# A minibinder for the tail terminator

Target, the tail terminator protein: MPRLNVMGELREILESALGGVPVRVDLPGERPGTVVVVRRCGGARQDALVDSPQVEVLMWAPTEAEAEGLAERVGDAMSRLPFTRGFCACEELEMRTDYDYVARSPRWYALYRLKTFQPKEG

Starting binder, 89 residues: GSKESKLKVLLKKMKKLIKALLKSSDDDSKELFEEMMKQFEKVEDADEEDIIAFIKNMLEMMSDLPDDDIGRKVNNLVNKFEDIVEEDD

A model of the two together, with the target as the first chain:
């Protein structure tokens, strides 16, 4: 099993699950009104079979109701990560509103601790 | 269905194997098996599609471990899994 590209795989998993909502690993210069950004924000890199990255998910939408609904859909998708190749666990540490005062946009914030299978190259 | 019942029996066999491996594993493998054990508790109420995906994920991770004895035990489970999934064909 090759080493898992956690952020790339996560972006693809969420984009597929959210159907038509852009999922990015960086915030584009011209931001869509509805967009999800995933970022690794913690978890030490260790030379271990199981890695424990922390991942932030930022979820913008035009209204608070839409942002909350998007957050619920993201939460559902993230809870299914252990059914996806290479993901061992996903723990939701936070899920909360996080209004973006610079963009003047509703936004939700989520924080997850993942456990991923990272076998050494044989 | 009958397929779901057979998959749940397979889950119990996998859980039993992983429990035994926890007692004899080195530190790196032990962490993997501990995480697998936690996930078995969460999958018990999952539907058939999720159980299949979970079993496949677990067997693939275990097959990549560099221990020949684990590999032989996993091959037996893989054969059982493939037989159950192929019954619909």
């Amino acid at each position: 099993m090759p080493r898992l590209n956690v952020m790339g795989e996560l972006r693809e998993i969420l984009e597929s699950a959210l159907g038509g909502v852009p999922v990015r690993v960086d915030l584009p210069g011209e931001r869509p009104g509805t967009v999800v950004v995933v970022r690794r924000c913690g978890g030490a890199r260790q030379d271990a079979l199981v890695d424990s990255p922390q991942v932030e998910v930022l979820m913008w939408a035009p209204t608070e109701a839409e942002a909350e609904g998007l957050a619920e859909r993201v939460g559902d998708a993230m809870s299914r990560l252990p059914f996806t190749r290479g993901f061992c666990a996903c723990e939701e540490l936070e899920m909360r509103t996080d209004y973006d005062y610079v963009a003047r946009s509703p936004r939700w914030y989520a924080l997850y601790r993942l456990k991923t299978f990272q076998p050494k190259e044989g | 269905g009958s397929k779901e019942s057979k998959l749940k029996v397979l889950l119990k066999k996998m859980k039993k194997l992983i429990k035994a491996l926890l007692k004899s594993s080195d530190d790196d493998s032990k962490e993997l098996f501990e995480e697998m054990m936690k996930q078995f508790e969460k999958v018990e109420d999952a539907d058939e599609e999720d159980i299949i995906a979970f079993i496949k994920n677990m067997l693939e991770m275990m097959s990549d471990l560099p221990d020949d004895d684990i590999g032989r035990k996993v091959n037996n489970l893989v054969n059982k899994f493939e037989d159950i999934v192929e019954e619909d064909d």

The binder presents helices 2 and 3 to the target. One side of the site is the target's R80–F87 stretch, where binder F54 rests on F83 and binder N57 hydrogen-bonds to the backbone. The other includes target L49, V50 and F117, met by binder leucines and methionine, and target K115, paired with binder E31.

All structures and binding changes here come from computer prediction, with nothing measured in the lab. Each round makes substitutions in the parent sequence, the best binder so far, and is compared with it.

## Helix 2 near target V50

Round 1. With L32→T in helix 2, predicted binding is stronger than for the parent sequence. Leucine touches target V50 and F117, while the smaller threonine keeps only V50. The binder shifts: its E31 leaves target K115, and its E35 forms salt bridges with target R113 and K115, though it also nears the like-charged target E91. A compact side chain may let the helix settle more favorably. T32 is carried forward.

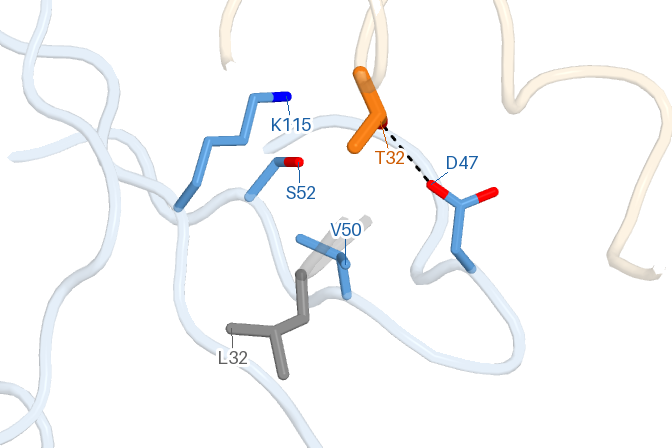
L32→T near target V50, S52 and K115, with the old binder laid onto the new pose; close-ups show the old side chain in gray, the new in orange and target residues in blue. Here and below, any dashes link polar atoms that lie close in one sampled model; a bond that most other predictions lack is treated as absent in the text.

## Around target P82 and F83

Round 2. For K56→S in helix 3, the prediction is weakened binding. Neither residue holds a steady contact with the target, yet binder N57 next door loses its hydrogen bonds to the backbone of target P82 and G86. Serine favors helices less than lysine does, so it may unsettle this turn. K56 stays.

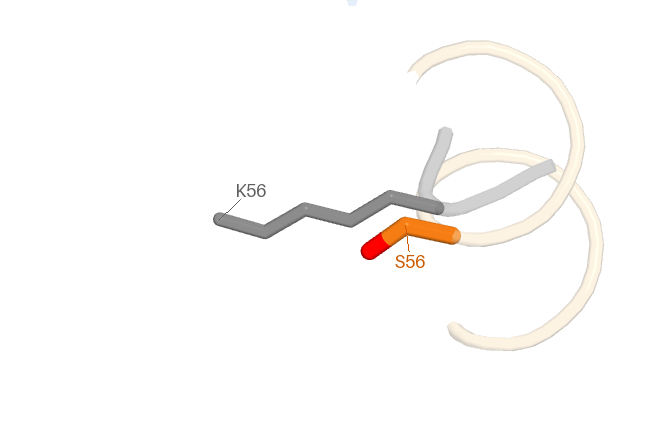
K56→S, with no target residue near enough to draw.

Round 3. The binder bearing A46→M underperforms the parent sequence in the prediction. This loop alanine has no steady target contact, whereas methionine reaches target F83. Meanwhile, binder N57 loses its contact with target R85 and its hydrogen bond to target G86. The added bulk may cost more in fit than it returns in packing, and A46 is retained.

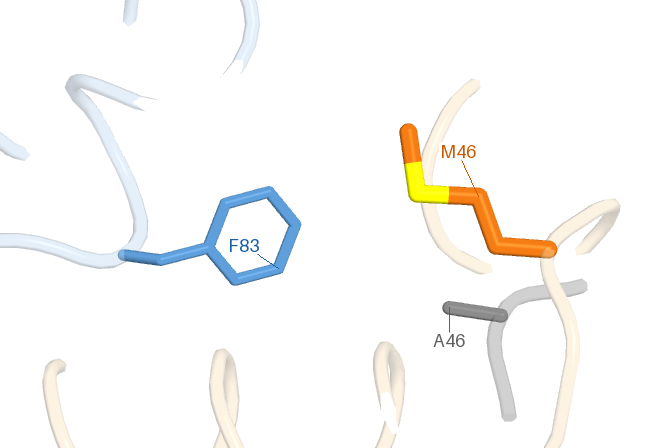
A46→M beside target F83.

Round 4. Consider Q39→R in helix 2, which is predicted to worsen binding sharply. Glutamine lies against target P82 and A89; with arginine, the binder has no reliable placement. A longer, charged side chain probably fits poorly against these small nonpolar residues. The parent sequence stands.

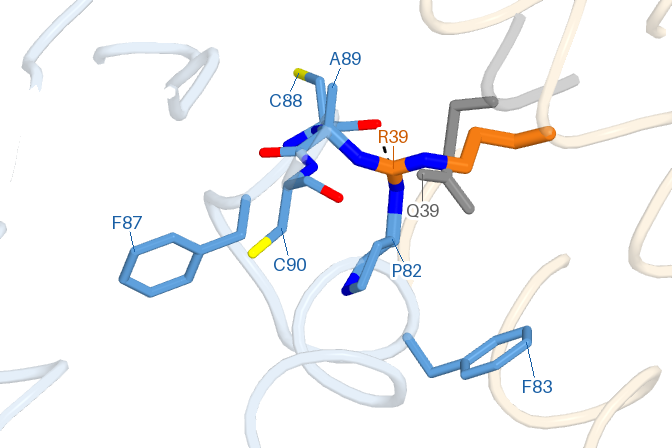
Q39→R among target P82, F83, C88 and A89.

Round 5. With F54→Q in helix 3, modelled binding is much weaker. Phenylalanine covers target P82 and F83, rings that suit an aromatic partner. The glutamine variant cannot be positioned with confidence, suggesting that this hydrophobic contact helps anchor the complex. F54 stays.

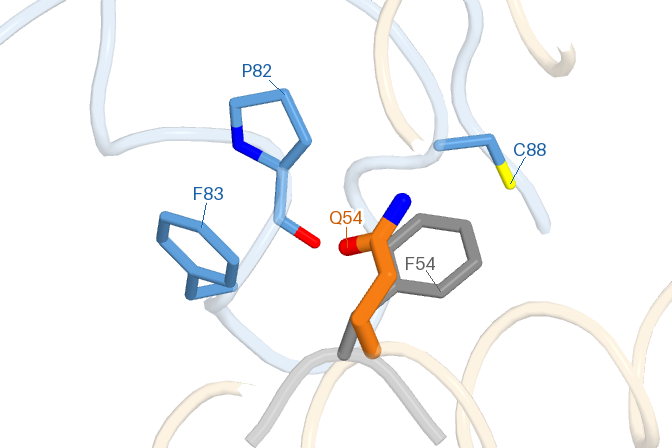
F54→Q facing target P82, F83 and C88.

Round 6. For V43→F in helix 2 with M58→V in helix 3, the prediction is weakened binding. Phenylalanine adds target P82 to the existing contact with F83, but the shorter valine gives up methionine's hold on target C88 and F117. The binder shifts, and its E35 loses the salt bridges to target R113 and K115. Either crowding at 43 or lost reach at 58 could be responsible. Neither substitution is kept.

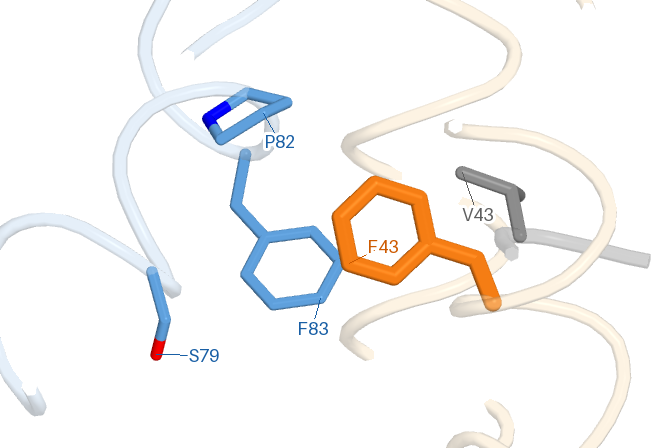
V43→F near target S79, P82 and F83.

Round 7. The binder bearing D50→T and D64→S, both in helix 3, falls far below the parent sequence in predicted binding. Binder D50 pairs with target R80 and touches F83, while binder D64 touches target M1. No dependable complex emerges for the variant. Losing the salt bridge is a plausible cause, although the two effects cannot be separated. Both are dropped.

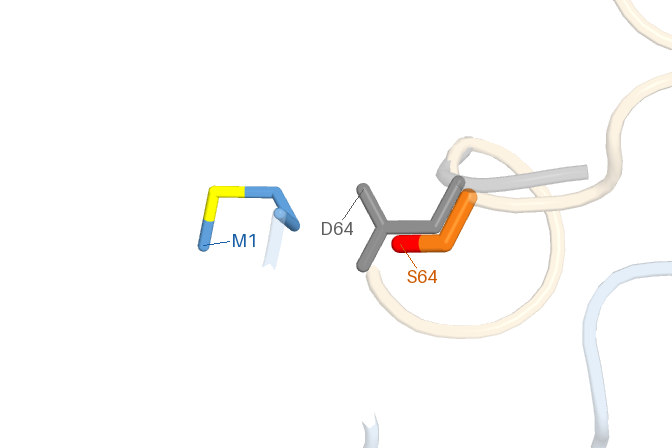
D64→S near target M1, with the variant laid onto the earlier pose.

Round 8. Consider V43→A, D50→E and E60→D, which together are predicted to improve binding greatly. Binder A43 still touches target F83, and binder E50 keeps both the salt bridge to target R80 and the contact with F83. Position 60, in helix 3, has no steady target contact before or after. Farther away, binder E31 engages target R113 and K115, while binder E35 releases K115.

Less bulk at 43 and a longer acid at 50 may seat the binder better, but no single substitution can be credited. All three enter the parent sequence.

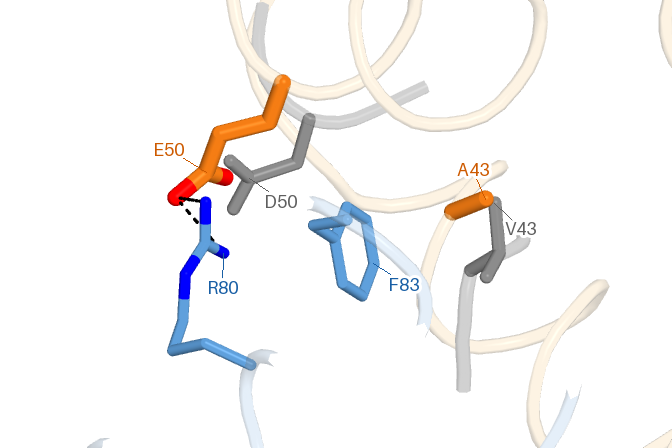
D50→E and V43→A beside target R80 and F83.

## Target G86–C88 and the surrounding rim

Round 9. With D27→N, A43→V and M61→Q, computed binding is much weaker. In the parent sequence, loop residue D27 touches target D47 and hydrogen-bonds to the backbone of target A48, and binder A43 touches target F83. Binder M61, in helix 3, spreads across target G86, F87, C88 and F117.

The variant's position on the target is uncertain. A polar amide replacing the well-packed methionine is a reasonable suspect, though the other substitutions may contribute. None is adopted.

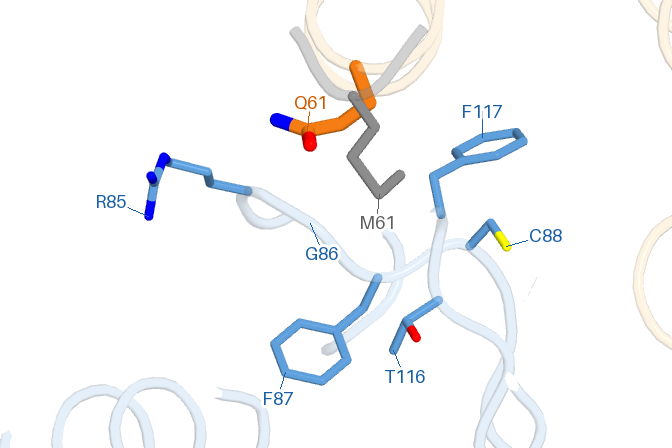
M61→Q among target G86, F87, C88 and F117.

Round 10. For A53→W in helix 3, the prediction is greatly weakened binding. Alanine only grazes target F83, and tryptophan leaves the binder without a convincing docked position. A light contact need not mean spare room: the large ring may keep helix 3 from approaching the target loop. A53 stays.

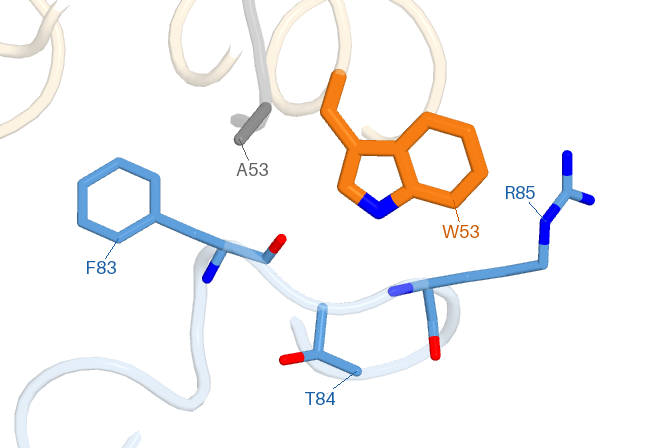
A53→W near target F83, T84 and R85.

Round 11. The binder bearing A46→F and M62→F performs far worse than the parent sequence in the model. Binder A46 brushes target F83, and binder M62, in helix 3, lies against target F117. No trustworthy arrangement is found with the two rings. The result agrees with round 3 in disfavoring bulk at 46, but rigid phenylalanine could also fit poorly where flexible M62 sits. Both are discarded.

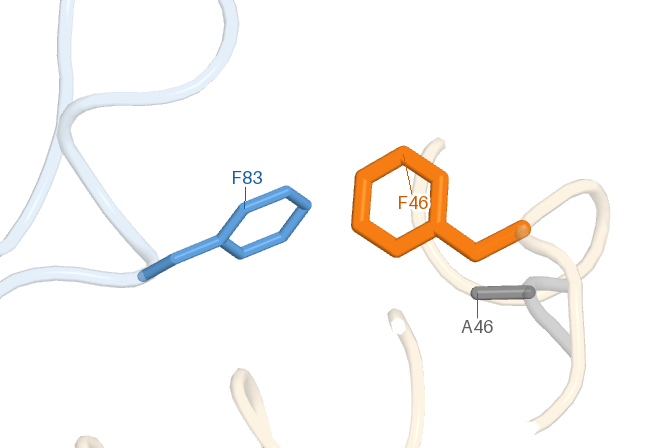
A46→F beside target F83.

Round 12. Consider N57→G in helix 3, which is expected to worsen binding severely. Asparagine hydrogen-bonds to the backbone of target P82, G86 and F87 and rests on R85. Its amide can both donate and accept hydrogen bonds, a good match for exposed loop backbone. Glycine removes that group and tends to loosen helices, either of which could explain why the binder no longer docks convincingly. N57 is retained.

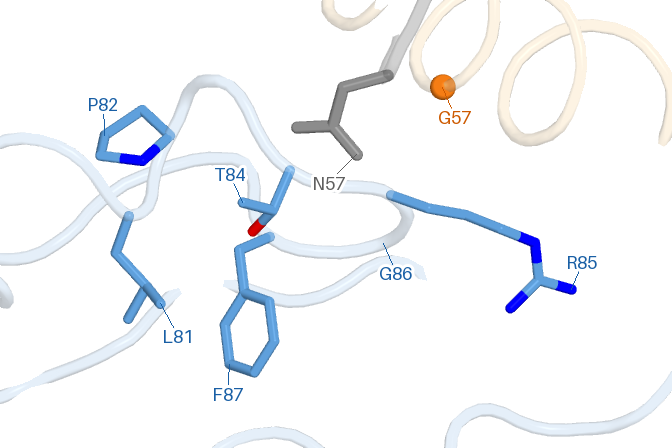
N57→G at target P82, R85, G86 and F87.

## The target's L49, V50 and F117 patch

Round 13. With T32→Q, predicted binding is much weaker. In the current parent sequence, threonine touches target V50 and K115 and hydrogen-bonds to K115. Glutamine can form hydrogen bonds too, yet gives no reliable complex. Since threonine also outperforms leucine here, a short side chain seems to matter more than polarity alone. T32 stays.

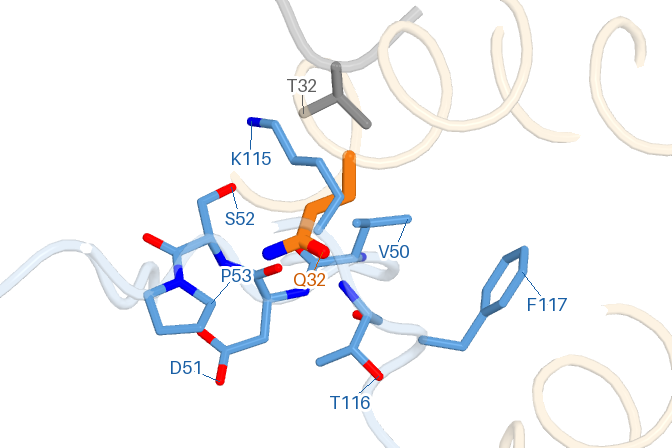
T32→Q near target V50, S52, K115 and F117, with the variant laid onto the earlier pose.

Round 14. For L65→F, in the loop after helix 3, the prediction is greatly weakened binding. Leucine nestles against target L49 and F117, while the phenylalanine variant has no well-defined placement. Both are hydrophobic, so the likely problem is the ring's size and flat shape. L65 stays.

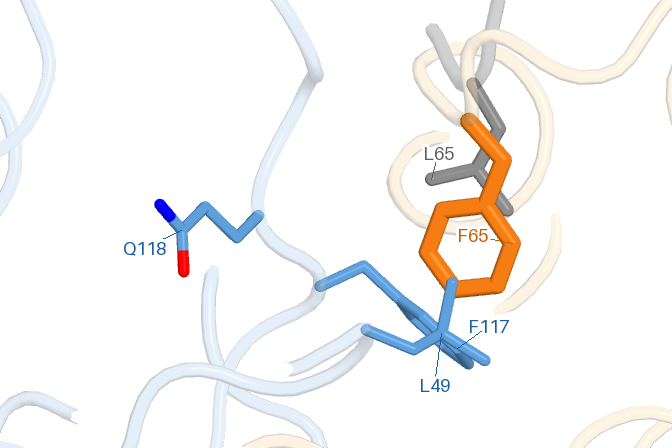
L65→F near target L49, F117 and Q118, with the variant laid onto the earlier pose.

## The two edges of the site

Round 15. The binder bearing K42→R in helix 2 and K80→E in helix 4 outperforms the parent sequence in the prediction. Binder K42 only skims target F83; arginine packs against it and hydrogen-bonds to the backbone of target S79. Its flat guanidinium group suits both an aromatic ring and a backbone carbonyl.

Binder position 80 has no steady target contact with either residue. R42 therefore offers the more direct explanation, although the charge reversal at 80 could also help. Both are carried forward.

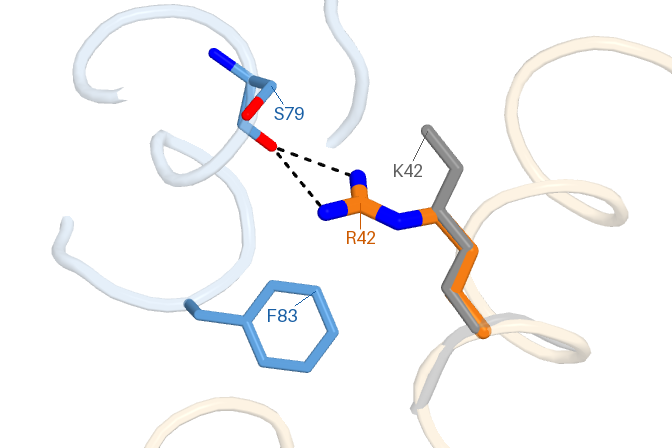
K42→R beside target S79 and F83.

Round 16. Consider D26→G, in the loop before helix 2, which leaves predicted binding about the same. Neither residue contacts the target steadily. Binder T32 loses its packing against target K115, and binder N57 against target T84, with little apparent cost. The parent sequence keeps D26.

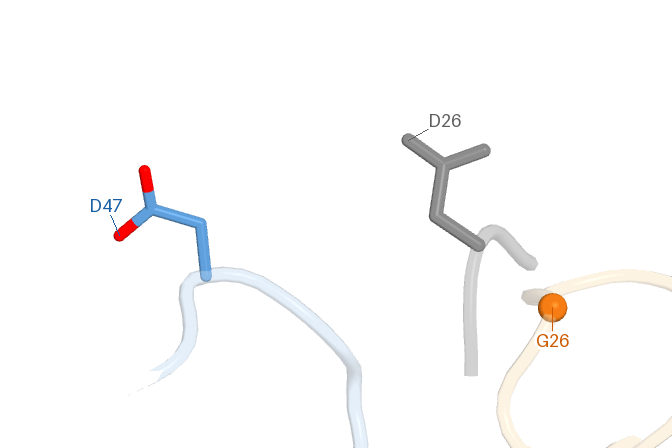
D26→G near target D47.

Round 17. With D27→Q, E50→R and M58→F, modelled binding is much weaker. Binder D27 touches target A48 and L49 and hydrogen-bonds to the V50 backbone; glutamine bonds to the backbone of both L49 and V50. Binder F58 moves onto target F83, abandoning methionine's contacts with P82 and C88, and binder R42 loses its contact with F83.

Binder R50 puts a positive charge beside target R80, where there was a salt bridge. That repulsion is the clearest chemical liability, though it is not tested alone. All three are dropped.

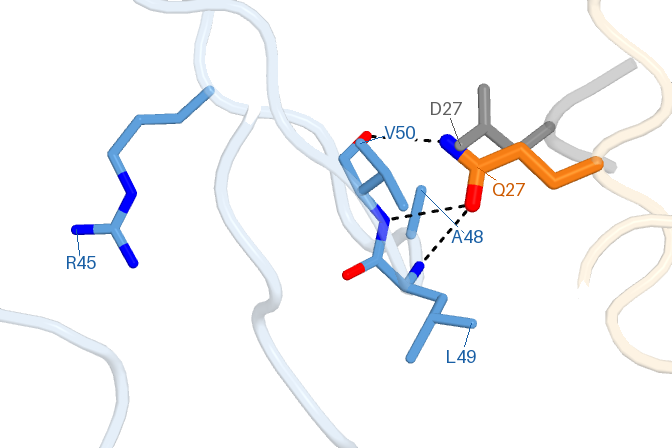
D27→Q near target R45, A48, L49 and V50.

Round 18. For S29→K, E31→M and A53→Q, the prediction is greatly weakened binding, with no credible placement on the target. In the parent sequence, loop residue S29 grazes target R45, binder E31 forms salt bridges with target R113 and K115, and binder A53 grazes target F83. Methionine cannot keep those salt bridges, lysine may repel target R45, and glutamine adds bulk where tryptophan also fares poorly. Any of these could contribute, and none is kept.

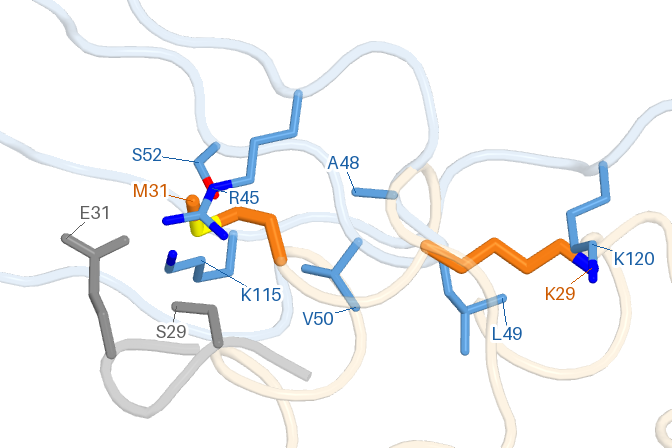
E31→M and S29→K near target R45, V50 and K115, with the variant laid onto the earlier pose.

## What the target wants

The best design comes from round 15 and carries L32→T, K42→R, V43→A, D50→E, E60→D and K80→E. Its predicted binding is far better than that of the starting binder, and its interface is modelled with confidence.

Final binder: GSKESKLKVLLKKMKKLIKALLKSSDDDSKETFEEMMKQFERAEDADEEEIIAFIKNMLDMMSDLPDDDIGRKVNNLVNEFEDIVEEDD

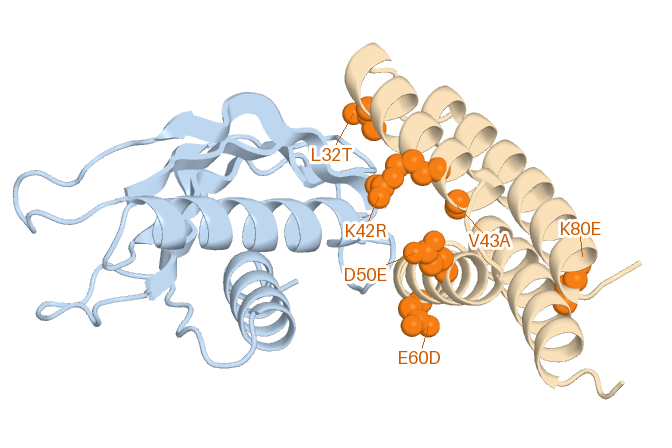
The final complex, with the target in pale blue, the binder in pale orange and side chains that differ from the start as orange spheres.

The predictions favor a closely fitted hydrophobic center. Binder F54 supplies an aromatic partner for target P82 and F83, and binder L65 an aliphatic one for target L49 and F117. Binder methionines 36, 58, 61 and 62 cover the surface around target C88 and F117, although none is tested alone.

Among polar contacts, the single substitutions support asparagine at binder 57 for the target's loop backbone, compact threonine at 32 beside target V50 and K115, and neutral glutamine at 39 against target P82 and A89. The combined substitutions point, less directly, to acids at binder 31 and 50, facing target R113, K115 and R80, and to arginine at binder 42 beside target S79 and F83.

The predictions discourage removing those acids or placing positive charge opposite the target's basic residues. They also favor keeping binder positions 46 and 53, and probably 43, small: around target F83, a larger side chain can gain a contact while the modelled complex as a whole gets worse.